The starting design was an antibody Fv that sat on its target, a GFA family protein from Sphingomonadaceae, mainly through CDR-L1 and CDR-H3.

Target: MIIASCHCGGVELELPRAPEEILQCNCSICRKSGFMGVYYRDGEVAVRGAVDGYVRSDMAEPPCMTMWRCKTCGILTHWTLLDEWPYADMPRPDRMGVNARLLDPALIEGLPVQHNDGASM

Starting design: VH: QVQLQESGAELMKPGASVKLSCKTSGYKFTDFNIEWLKQRPGHGLEWVGEIDPRSGNAKYNEKFKGRATFTADTSSNMAYMQLSSLTTEDSAIYYCARKPGKWSPHLHYWGQGTSVTVSS VL: DIVMTQSPSSLSVSAGEKVTLSCKSSQSALFRIFGYHYLAWYQQKPGQAPKLLIYGASYNKSGVPDRFTGSGSGTDFTLTISSVQAEDLAVYYCQNSGNGHVTFGAGTKLELK

A model of the two together, with the target as the first chain:
Amino acid sequence: MIIASCHCGGVELELPRAPEEILQCNCSICRKSGFMGVYYRDGEVAVRGAVDGYVRSDMAEPPCMTMWRCKTCGILTHWTLLDEWPYADMPRPDRMGVNARLLDPALIEGLPVQHNDGASM
Amino acid sequence: QVQLQESGAELMKPGASVKLSCKTSGYKFTDFNIEWLKQRPGHGLEWVGEIDPRSGNAKYNEKFKGRATFTADTSSNMAYMQLSSLTTEDSAIYYCARKPGKWSPHLHYWGQGTSVTVSS
Amino acid sequence: DIVMTQSPSSLSVSAGEKVTLSCKSSQSALFRIFGYHYLAWYQQKPGQAPKLLIYGASYNKSGVPDRFTGSGSGTDFTLTISSVQAEDLAVYYCQNSGNGHVTFGAGTKLELK
């Protein structure tokens, strides 16, 4: 059991296992927020504490995900997909994202870093 | 339901410019990008680029950058591709197409294609 | 830039035969954020626009017969037609969109003997 937390400690994420790689995306929200992705199956991360959601509405297409932040200190903690999946020709992924910056640095140091060119999408 | 209707065949001379149109219907035009593709006889499909009709922002395949220009008219639900400085290598069928969205990148809907012939 | 290599370039078969078409990408088609392959297959008959057959490497578009099967992952993908019918005679293209650009292979032409 691994606990990741925001800066103030108000939000805690309980991870079922250590991550094996990090994804660095250059899309606008990742660039502006500093989000570093580690991924889990939908629902396998327990979230405790008060969070605010931002449903991404900066794109031309129907929204599909909520970016969550600590209500107190504002740290971006994780994202989840909307239950109502807008794409008929793509199955809803069984996936959520956790901000690796919330983990103990020892757990993420030396992990492979994969890069996604989200800005080009 | 979703329909993309392209303009008619074009006969052009080298050095000229051509403007192709793609009329859309059956969906909210500003919600989805329009893709442009080129297919020469005996060659495969080549992506020319895309336009976001809400913002007017466009991405271009580097092979066409500087010669291709995409525009969109949201009042008429029309997308346009202008191709300048035509050569005989530009003789092709040009398609407009649409993805379901950025997170689902398949070309689900296609226009019928516009034939462009460039000859002296 | 992504290079897509399809093989064979053409194939001549009898009705009822099983065929396998290959598509190899110079870069992975995996979209790691969702764990989903942005790899598609299209069918183009003479005088027609391409039609989407397979999305996500292995999912048949609605209305596509079960004899079409997509498979593969990463950089290596296959389209299998289990029993070729006359209406399957076409050019088949694979497409990788994993980097936000649309890249097609050169196509495989399927002909009847």
């Amino acid at each position: 059991m691994i606990i990741a937390s925001c800066h103030c400690g108000g939000v805690e994420l309980e991870l079922p296992r250590a991550p094996e790689e990090i994804l660095q995306c250059n899309c606008s929200i990742c660039r502006k927020s500093g989000f570093m992705g580690v991924y889990y199956r939908d629902g396998e991360v327990a979230v405790r504490g008060a969070v605010d959601g931002y449903v991404r509405s900066d794109m031309a297409e129907p929204p599909c995900m909520t970016m969550w932040r600590c209500k107190t200190c504002g740290i971006l903690t994780h994202w989840t997909l909307l239950d109502e999946w807008p794409y008929a020709d793509m199955p809803r992924p069984d996936r959520m994202g956790v901000n690796a910056r919330l983990l103990d640095p020892a757990l993420i140091e030396g992990l492979p870093v994969q890069h996604n060119d989200g800005a080009s999408m | 339901q979703v329909q993309l209707q392209e303009s008619g065949a074009e006969l052009m001379k080298p050095g000229a410019s051509v403007k192709l149109s793609c009329k859309t219907s059956g969906y909210k035009f500003t919600d989805f990008n329009i893709e442009w593709l080129k297919q020469r006889p005996g060659h495969g499909l080549e992506w020319v680029g895309e336009i976001d009709p809400r913002s007017g922002n466009a991405k271009y395949n580097e092979k066409f950058k500087g010669r291709a220009t995409f525009t969109a008219d949201t009042s008429s639900n029309m997308a346009y591709m202008q191709l300048s400085s035509l050569t005989t290598e530009d003789s092709a069928i040009y398609y407009c197409a649409r993805k379901p969205g950025k997170w689902s990148p398949h070309l689900h809907y296609w226009g019928q294609g516009t034939s462009v012939t460039v000859s002296s | 830039d992504i290079v897509m290599t399809q093989s064979p370039s053409s194939l001549s078969v009898s009705a009822g035969e099983k065929v396998t078409l290959s598509c190899k990408s110079s870069q992975s088609a995996l979209f790691r954020i969702f764990g989903y392959h942005y790899l598609a297959w299209y069918q183009q008959k003479p005088g027609q626009a391409p039609k989407l057959l397979i999305y996500g490497a292995s999912y048949n578009k609605s209305g596509v017969p079960d004899r079409f099967t997509g498979s593969g992952s990463g950089t290596d993908f296959t389209l299998t037609i289990s029993s070729v019918q006359a209406e399957d005679l076409a050019v088949y293209y694979c497409q990788n969109s994993g980097n936000g650009h649309v890249t097609f292979g050169a196509g495989t032409k399927l002909e009847l003997k």

Binder residues carry HC or LC for the heavy or light chain and are numbered sequentially along each; residues without a prefix are the target's. All structures and changes in binding were computed, not measured.

In CDR-L1, LC Ile33 lay against Leu23, Tyr39 and Trp79, and LC Phe34 sat among Met65, Trp79, Leu81, Trp85, Met90 and Pro93. Beside this hydrophobic patch, LC Arg32 made a salt bridge with Glu21. In CDR-H3, HC Lys102 and HC Trp103 covered Met59 and Met121 and hydrogen-bonded to Glu61. The target loop from Tyr87 to Pro91 met HC Ser104, HC His108, LC Tyr36, LC Tyr55 and LC Tyr59. This design was the first baseline, meaning the best design so far, on which each mutant was built.

Introduced into this binder, HC Gly101Tyr/LC Phe34Val was a large setback for predicted binding. The mutant could not be placed on the target with confidence, so there were no new contacts to read. Valine would fill much less of the hydrophobic patch than phenylalanine, but its effect could not be separated from that of the tyrosine added to CDR-H3.

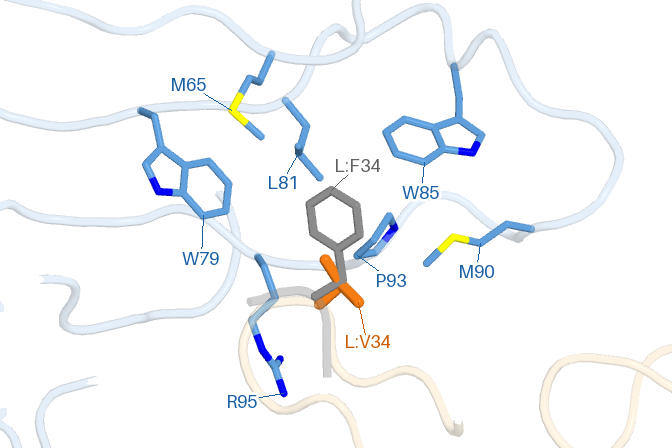
LC Phe34Val among Met65, Trp79, Leu81 and Trp85, with the old side chain gray, the new one orange and target residues blue. Throughout, dashed lines are the polar contacts of just the one model drawn; the discussion ignores those that don't recur across predictions.

Carrying LC Tyr36Leu/LC Tyr55Lys, the binder was predicted to bind worse than the baseline. The leucine still touched Met90, and the lysine stayed on Asp89, adding a hydrogen bond to its backbone. However, HC Ser104 and LC Phe34 both lost Met90, suggesting that removing the two rings loosened the packing around that methionine.

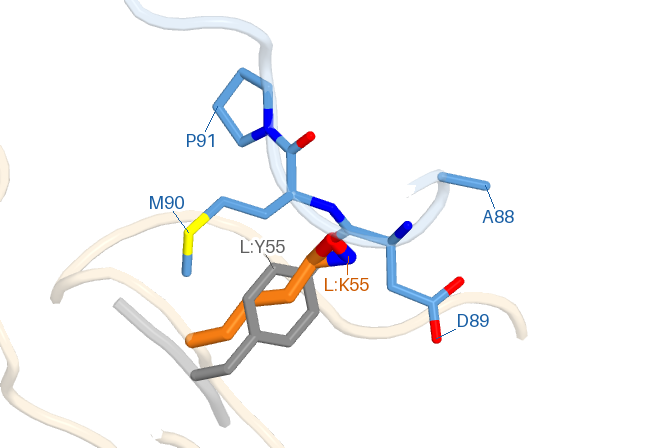
LC Tyr55Lys beside Asp89, Met90 and Pro91.

HC Gly101Arg/LC Ile33Leu appeared to impair modelled binding. The arginine reached Ala60, and the leucine kept the isoleucine's partners while adding Met65. Against that, LC Phe34 lost Trp79 and HC Asp31 came close to the similarly charged Glu61. These knock-on changes may have outweighed the gains, though neither mutation could be blamed alone.

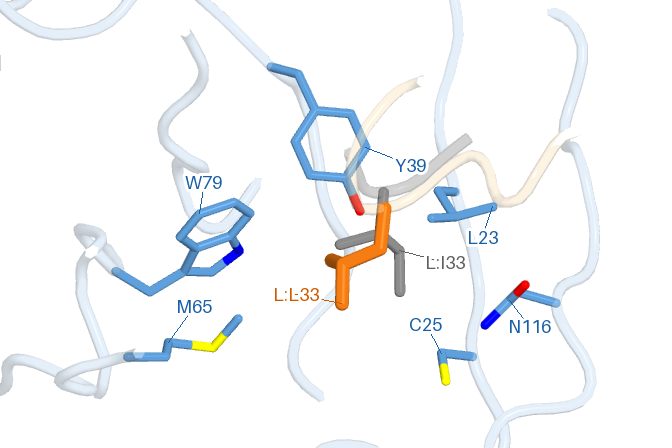
LC Ile33Leu with Leu23, Tyr39, Met65 and Trp79.

The HC Trp103Tyr/LC Tyr55Trp form was predicted to grip the target more tightly. The smaller HC Tyr103 kept Cys64, Tyr87 and Met121 but gave up Met59 and the hydrogen bond to Glu61. In the framework, where LC Tyr55 had rested only on Asp89, tryptophan spread over Asp89, Met90 and Pro91 and hydrogen-bonded to the Asp89 backbone. LC Tyr36 also gained a hydrogen bond to the Pro91 backbone. Better coverage of this loop was a plausible cause, although neither mutation was tested alone. Both entered the baseline.

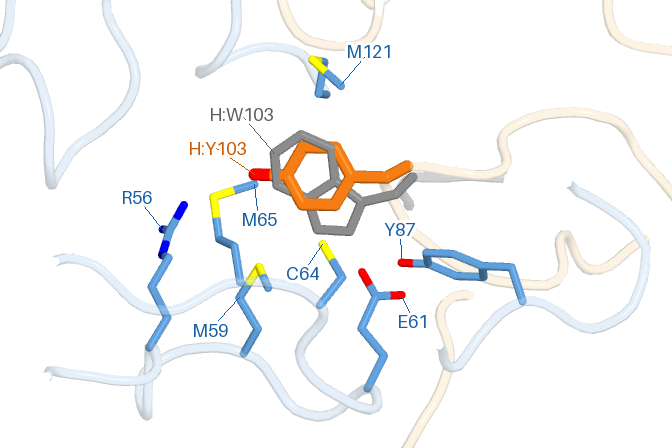
HC Trp103Tyr with Met59, Glu61, Cys64, Tyr87 and Met121.

With HC Thr30Lys/LC Tyr36Asp in place, the binder fell far below the new baseline in predicted binding. HC position 30 only grazed Ala60 with either side chain. LC Tyr36 had lain on Met90 and Pro93 and bonded to the Pro91 backbone, whereas aspartate hardly reached the loop. A short, charged group facing nonpolar side chains seemed the likelier problem.

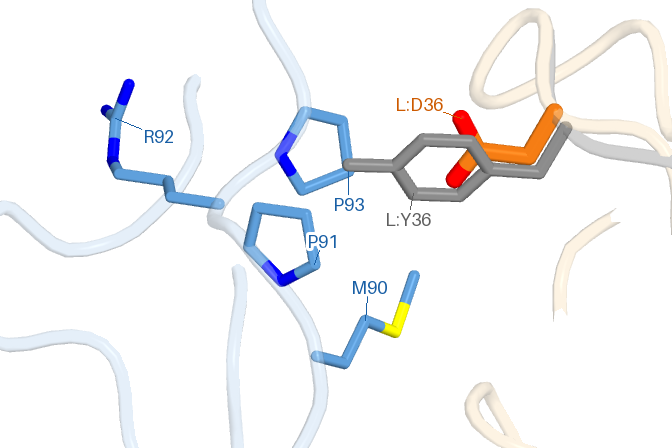
LC Tyr36Asp beside Met90, Pro91 and Pro93.

Introduced alone, HC Gly101Phe was an improvement for predicted binding. The glycine had merely brushed Glu61 and Tyr87, but the phenyl ring settled against Cys64, Trp85, Tyr87 and Met90, aromatic and sulfur-bearing neighbours well suited to it. The binder shifted on the target: HC Phe32 moved from Pro62 to Tyr87, HC Pro100 met Asp89, and HC Asp31 traded a backbone hydrogen bond with Glu61 for packing against it. Burying the new ring probably drove the gain, and the mutation joined the baseline.

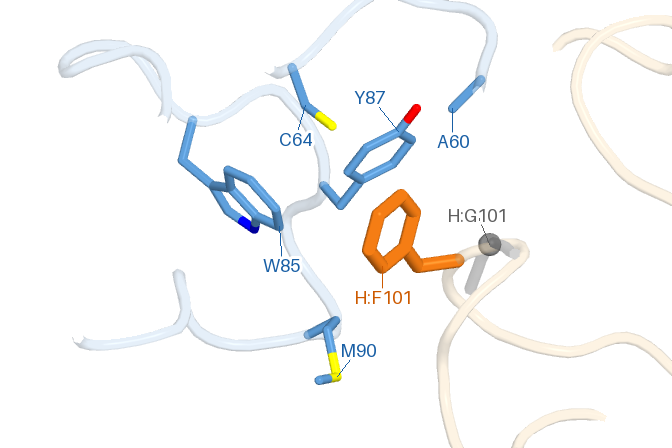
HC Gly101Phe with Cys64, Trp85, Tyr87 and Met90, the old binder laid onto the new pose.

Carrying HC His106Phe, the binder was expected to bind worse than this baseline. The histidine had sat at the fringe of Asp89 and Met90. Phenylalanine made fuller contact with Met90, as did the neighbouring HC Pro105, so the contacts did not explain the decline.

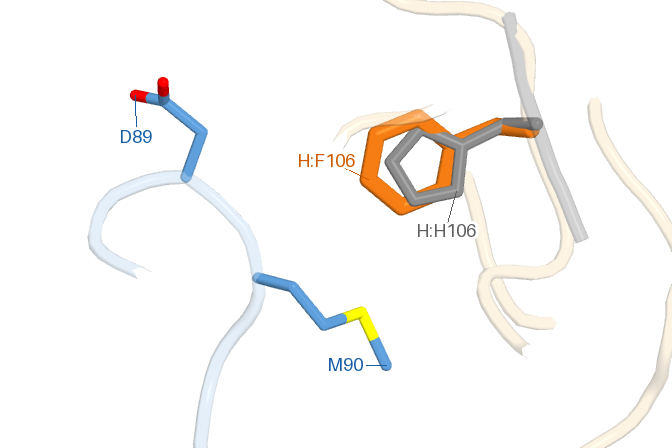
HC His106Phe near Asp89 and Met90.

HC Pro100Asp/LC Ile33Gln appeared to impair computed binding severely. The proline had rested on Asp89 and Met90, and its replacement put a negative charge close to Asp89. The glutamine touched Leu23 and Tyr39 but lost Trp79 and a backbone hydrogen bond to Arg95, while HC Phe101 came away from Cys64 and Trp85. Charge repulsion and a polar amide in the hydrophobic patch could both have contributed.

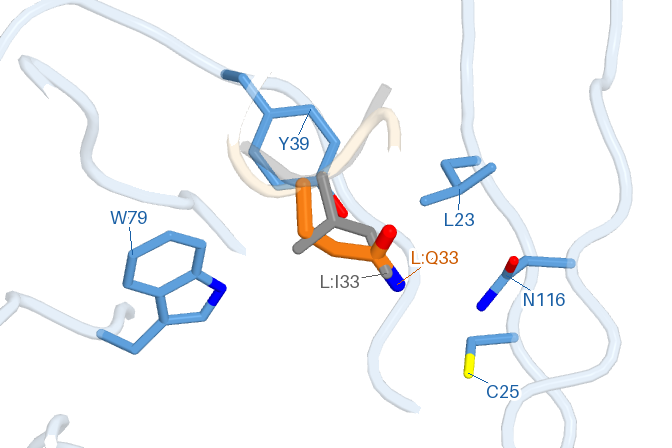
LC Ile33Gln with Leu23, Tyr39 and Trp79.

The LC Gly35Asp form was predicted to hold the target less tightly. Aspartate lay against Arg95, which the glycine had scarcely reached, but formed no salt bridge. That contact did not account for the loss; perhaps CDR-L1 needed the backbone freedom of glycine here.

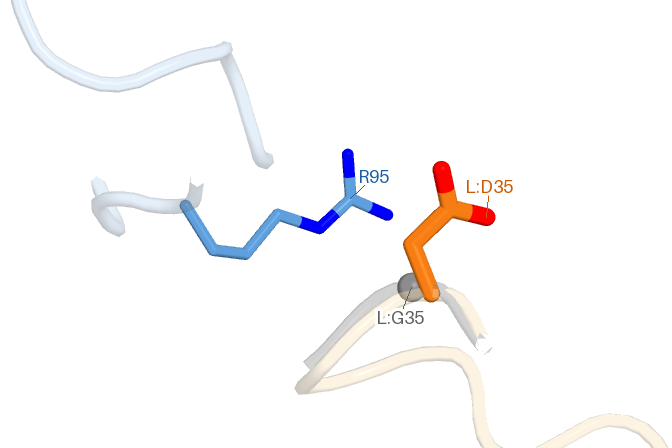
LC Gly35Asp beside Arg95.

With LC Arg32Leu/LC Gly35Asp in place, the binder underperformed the baseline in the prediction. Leucine retained Leu23 and the backbone hydrogen bond to Arg95, and exchanged Gln114 for Tyr39, but it could only touch Glu21 where arginine had paired with its charge. The aspartate again met Arg95. Either mutation could have been costly.

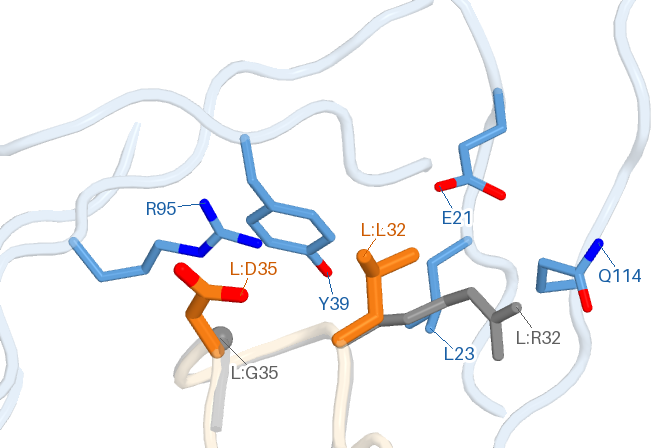
LC Arg32Leu/LC Gly35Asp with Glu21, Leu23, Tyr39, Arg95 and Gln114.

Introduced into the baseline, HC Tyr103Val was a major setback for modelled binding. In the baseline pose, the tyrosine lay on Met59 and Met121 and hydrogen-bonded to the Met59 backbone. Valine touched Ala60 and Tyr87 instead, the binder shifted, and HC Pro100 left Asp89 and Met90. The position seemed to need the reach of an aromatic side chain, and possibly its hydrogen bond.

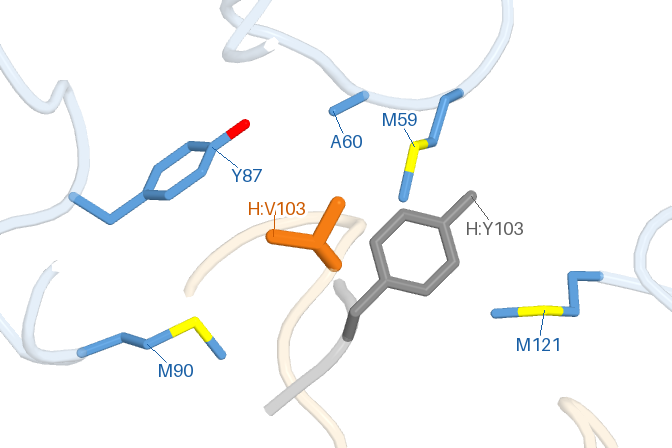
HC Tyr103Val with Met59, Ala60, Tyr87 and Met121.

Carrying HC Pro100Asp alone, the binder was predicted to bind far worse than the baseline. The aspartate lost the proline's hold on Asp89 and Met90 and only skimmed Glu61, while HC Phe101 lost Cys64 and HC Phe32 lost Tyr87. Proline's rigid ring probably helped shape CDR-H3, and a carboxylate was a poor match for these acidic surroundings.

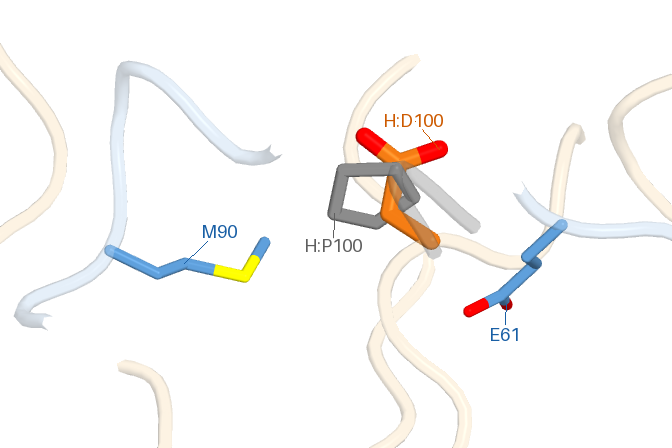
HC Pro100Asp with Glu61 and Met90, the old binder laid onto the new pose.

LC Arg32Leu by itself appeared to weaken predicted binding sharply. Leucine touched Glu21, Leu23, Tyr39 and Gln114 and preserved the backbone hydrogen bond to Arg95. The evident loss was the salt bridge with Glu21, which suggested that nonpolar packing could not stand in for the charge pair.

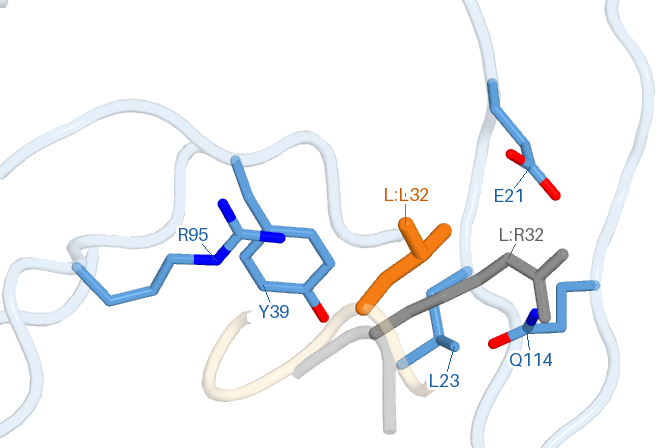
LC Arg32Leu with Glu21, Leu23, Tyr39, Arg95 and Gln114.

The HC Ser104Gly/LC Phe31Trp form was computed to grip the target much less tightly. The serine had been marginal at Met90, and glycine made no consistent contact. LC Phe31 had rested on Met121, whereas tryptophan only brushed Met59 and Met90. HC Pro100 also came off Asp89 and Met90. An oversized ring, a more flexible CDR-H3, or both may have disturbed the fit.

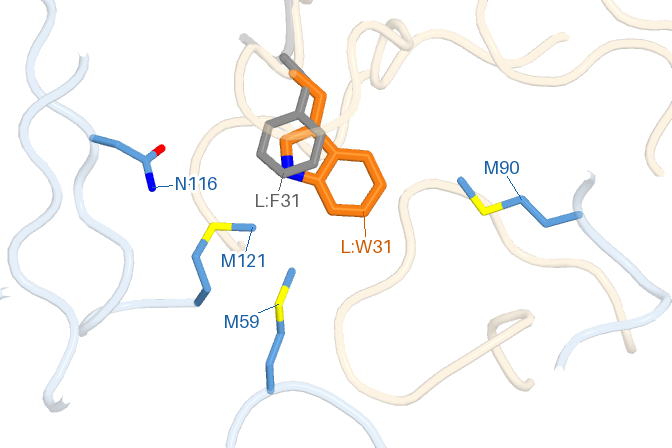
LC Phe31Trp with Met59, Met90, Asn116 and Met121.

With HC His108Phe/LC Arg32Leu in place, the binder was predicted to underperform the baseline. Phenylalanine sat on Asp89 as histidine had, the leucine again lacked the Glu21 salt bridge, and LC Phe34 lost Trp79. Both double mutants containing LC Arg32Leu fared less badly than the single mutant, for reasons the contacts left unclear.

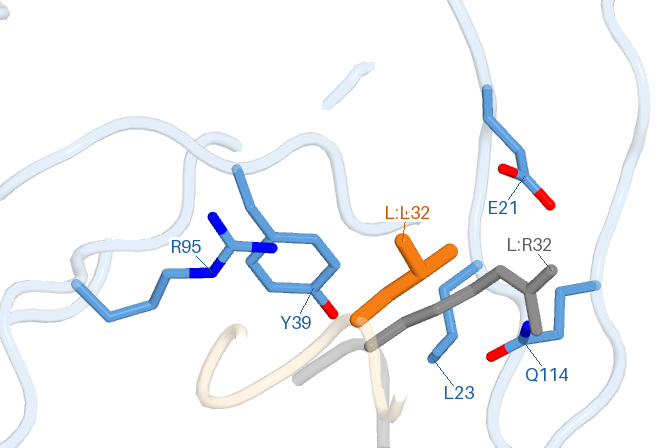
LC Arg32Leu among Glu21, Leu23, Tyr39 and Gln114.

Introduced into CDR-H2, HC Arg54Lys was an essentially neutral change for predicted binding. Both side chains were positively charged and only just reached Glu61, consistent with a conservative swap at the rim of the interface. The baseline kept its arginine.

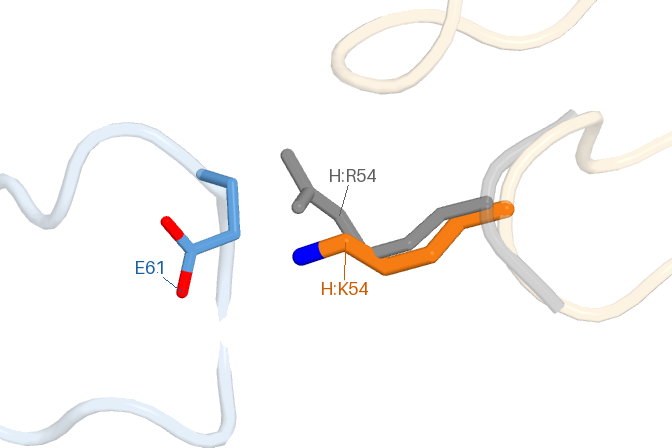
HC Arg54Lys near Glu61.

Carrying HC Pro100Asp/LC Trp55Tyr, the binder was expected to bind far worse than the baseline. The aspartate again approached Asp89, and the restored tyrosine touched Asp89 where tryptophan had covered Met90 and Pro91. The pose changed, with HC Phe101 leaving Cys64 and meeting Glu61 and Pro62. Since HC Pro100Asp alone had been so damaging, this said little about the reversion.

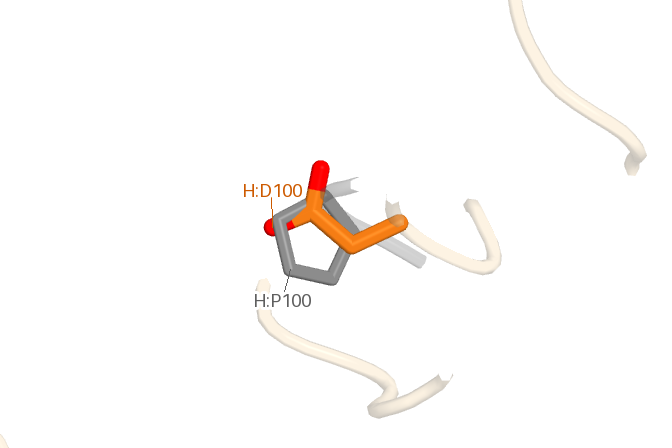
HC Pro100Asp, the old binder laid onto the new pose, with no target residue close enough to be drawn.

The best design overall carried HC Gly101Phe/HC Trp103Tyr/LC Tyr55Trp. It was predicted to bind far better than the starting design, and its interface was modelled with confidence.

Final design: VH: QVQLQESGAELMKPGASVKLSCKTSGYKFTDFNIEWLKQRPGHGLEWVGEIDPRSGNAKYNEKFKGRATFTADTSSNMAYMQLSSLTTEDSAIYYCARKPFKYSPHLHYWGQGTSVTVSS VL: DIVMTQSPSSLSVSAGEKVTLSCKSSQSALFRIFGYHYLAWYQQKPGQAPKLLIWGASYNKSGVPDRFTGSGSGTDFTLTISSVQAEDLAVYYCQNSGNGHVTFGAGTKLELK

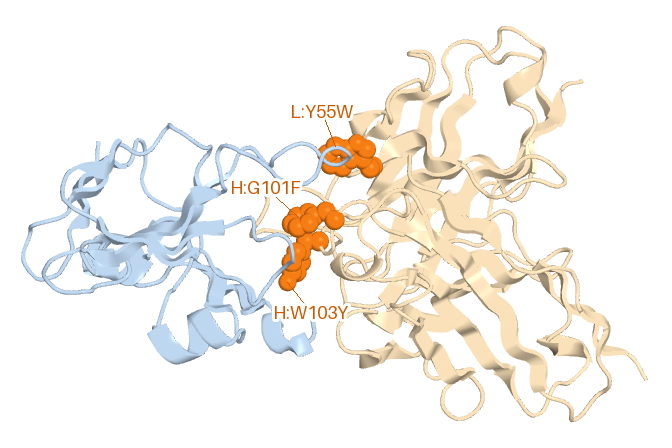
The whole final complex, with the target pale blue, the binder pale orange and the side chains that differ from the start as orange spheres.

For this target, the predictions favored aromatic side chains at particular sites: phenylalanine at HC 101 against Cys64, Trp85, Tyr87 and Met90, tyrosine at HC 103 on Met59 and Met121, and tryptophan at LC 55 over Met90 and Pro91. The first helped as a single mutation, the other two as a pair. Single mutants also argued for proline at HC 100, glycine at LC 35 and a positively charged arginine at LC 32 to pair with Glu21. On the weaker evidence of double mutants, the predictions favored keeping LC Phe31, LC Ile33, LC Phe34 and LC Tyr36 on the nonpolar surface that included Leu23, Trp79, Met90 and Met121. They disfavored aspartate near Asp89, small polar or charged groups on that nonpolar surface, and a short side chain at HC 103. Nor did they reward every added ring: phenylalanine at HC 106 gained contact with Met90 yet lowered predicted binding.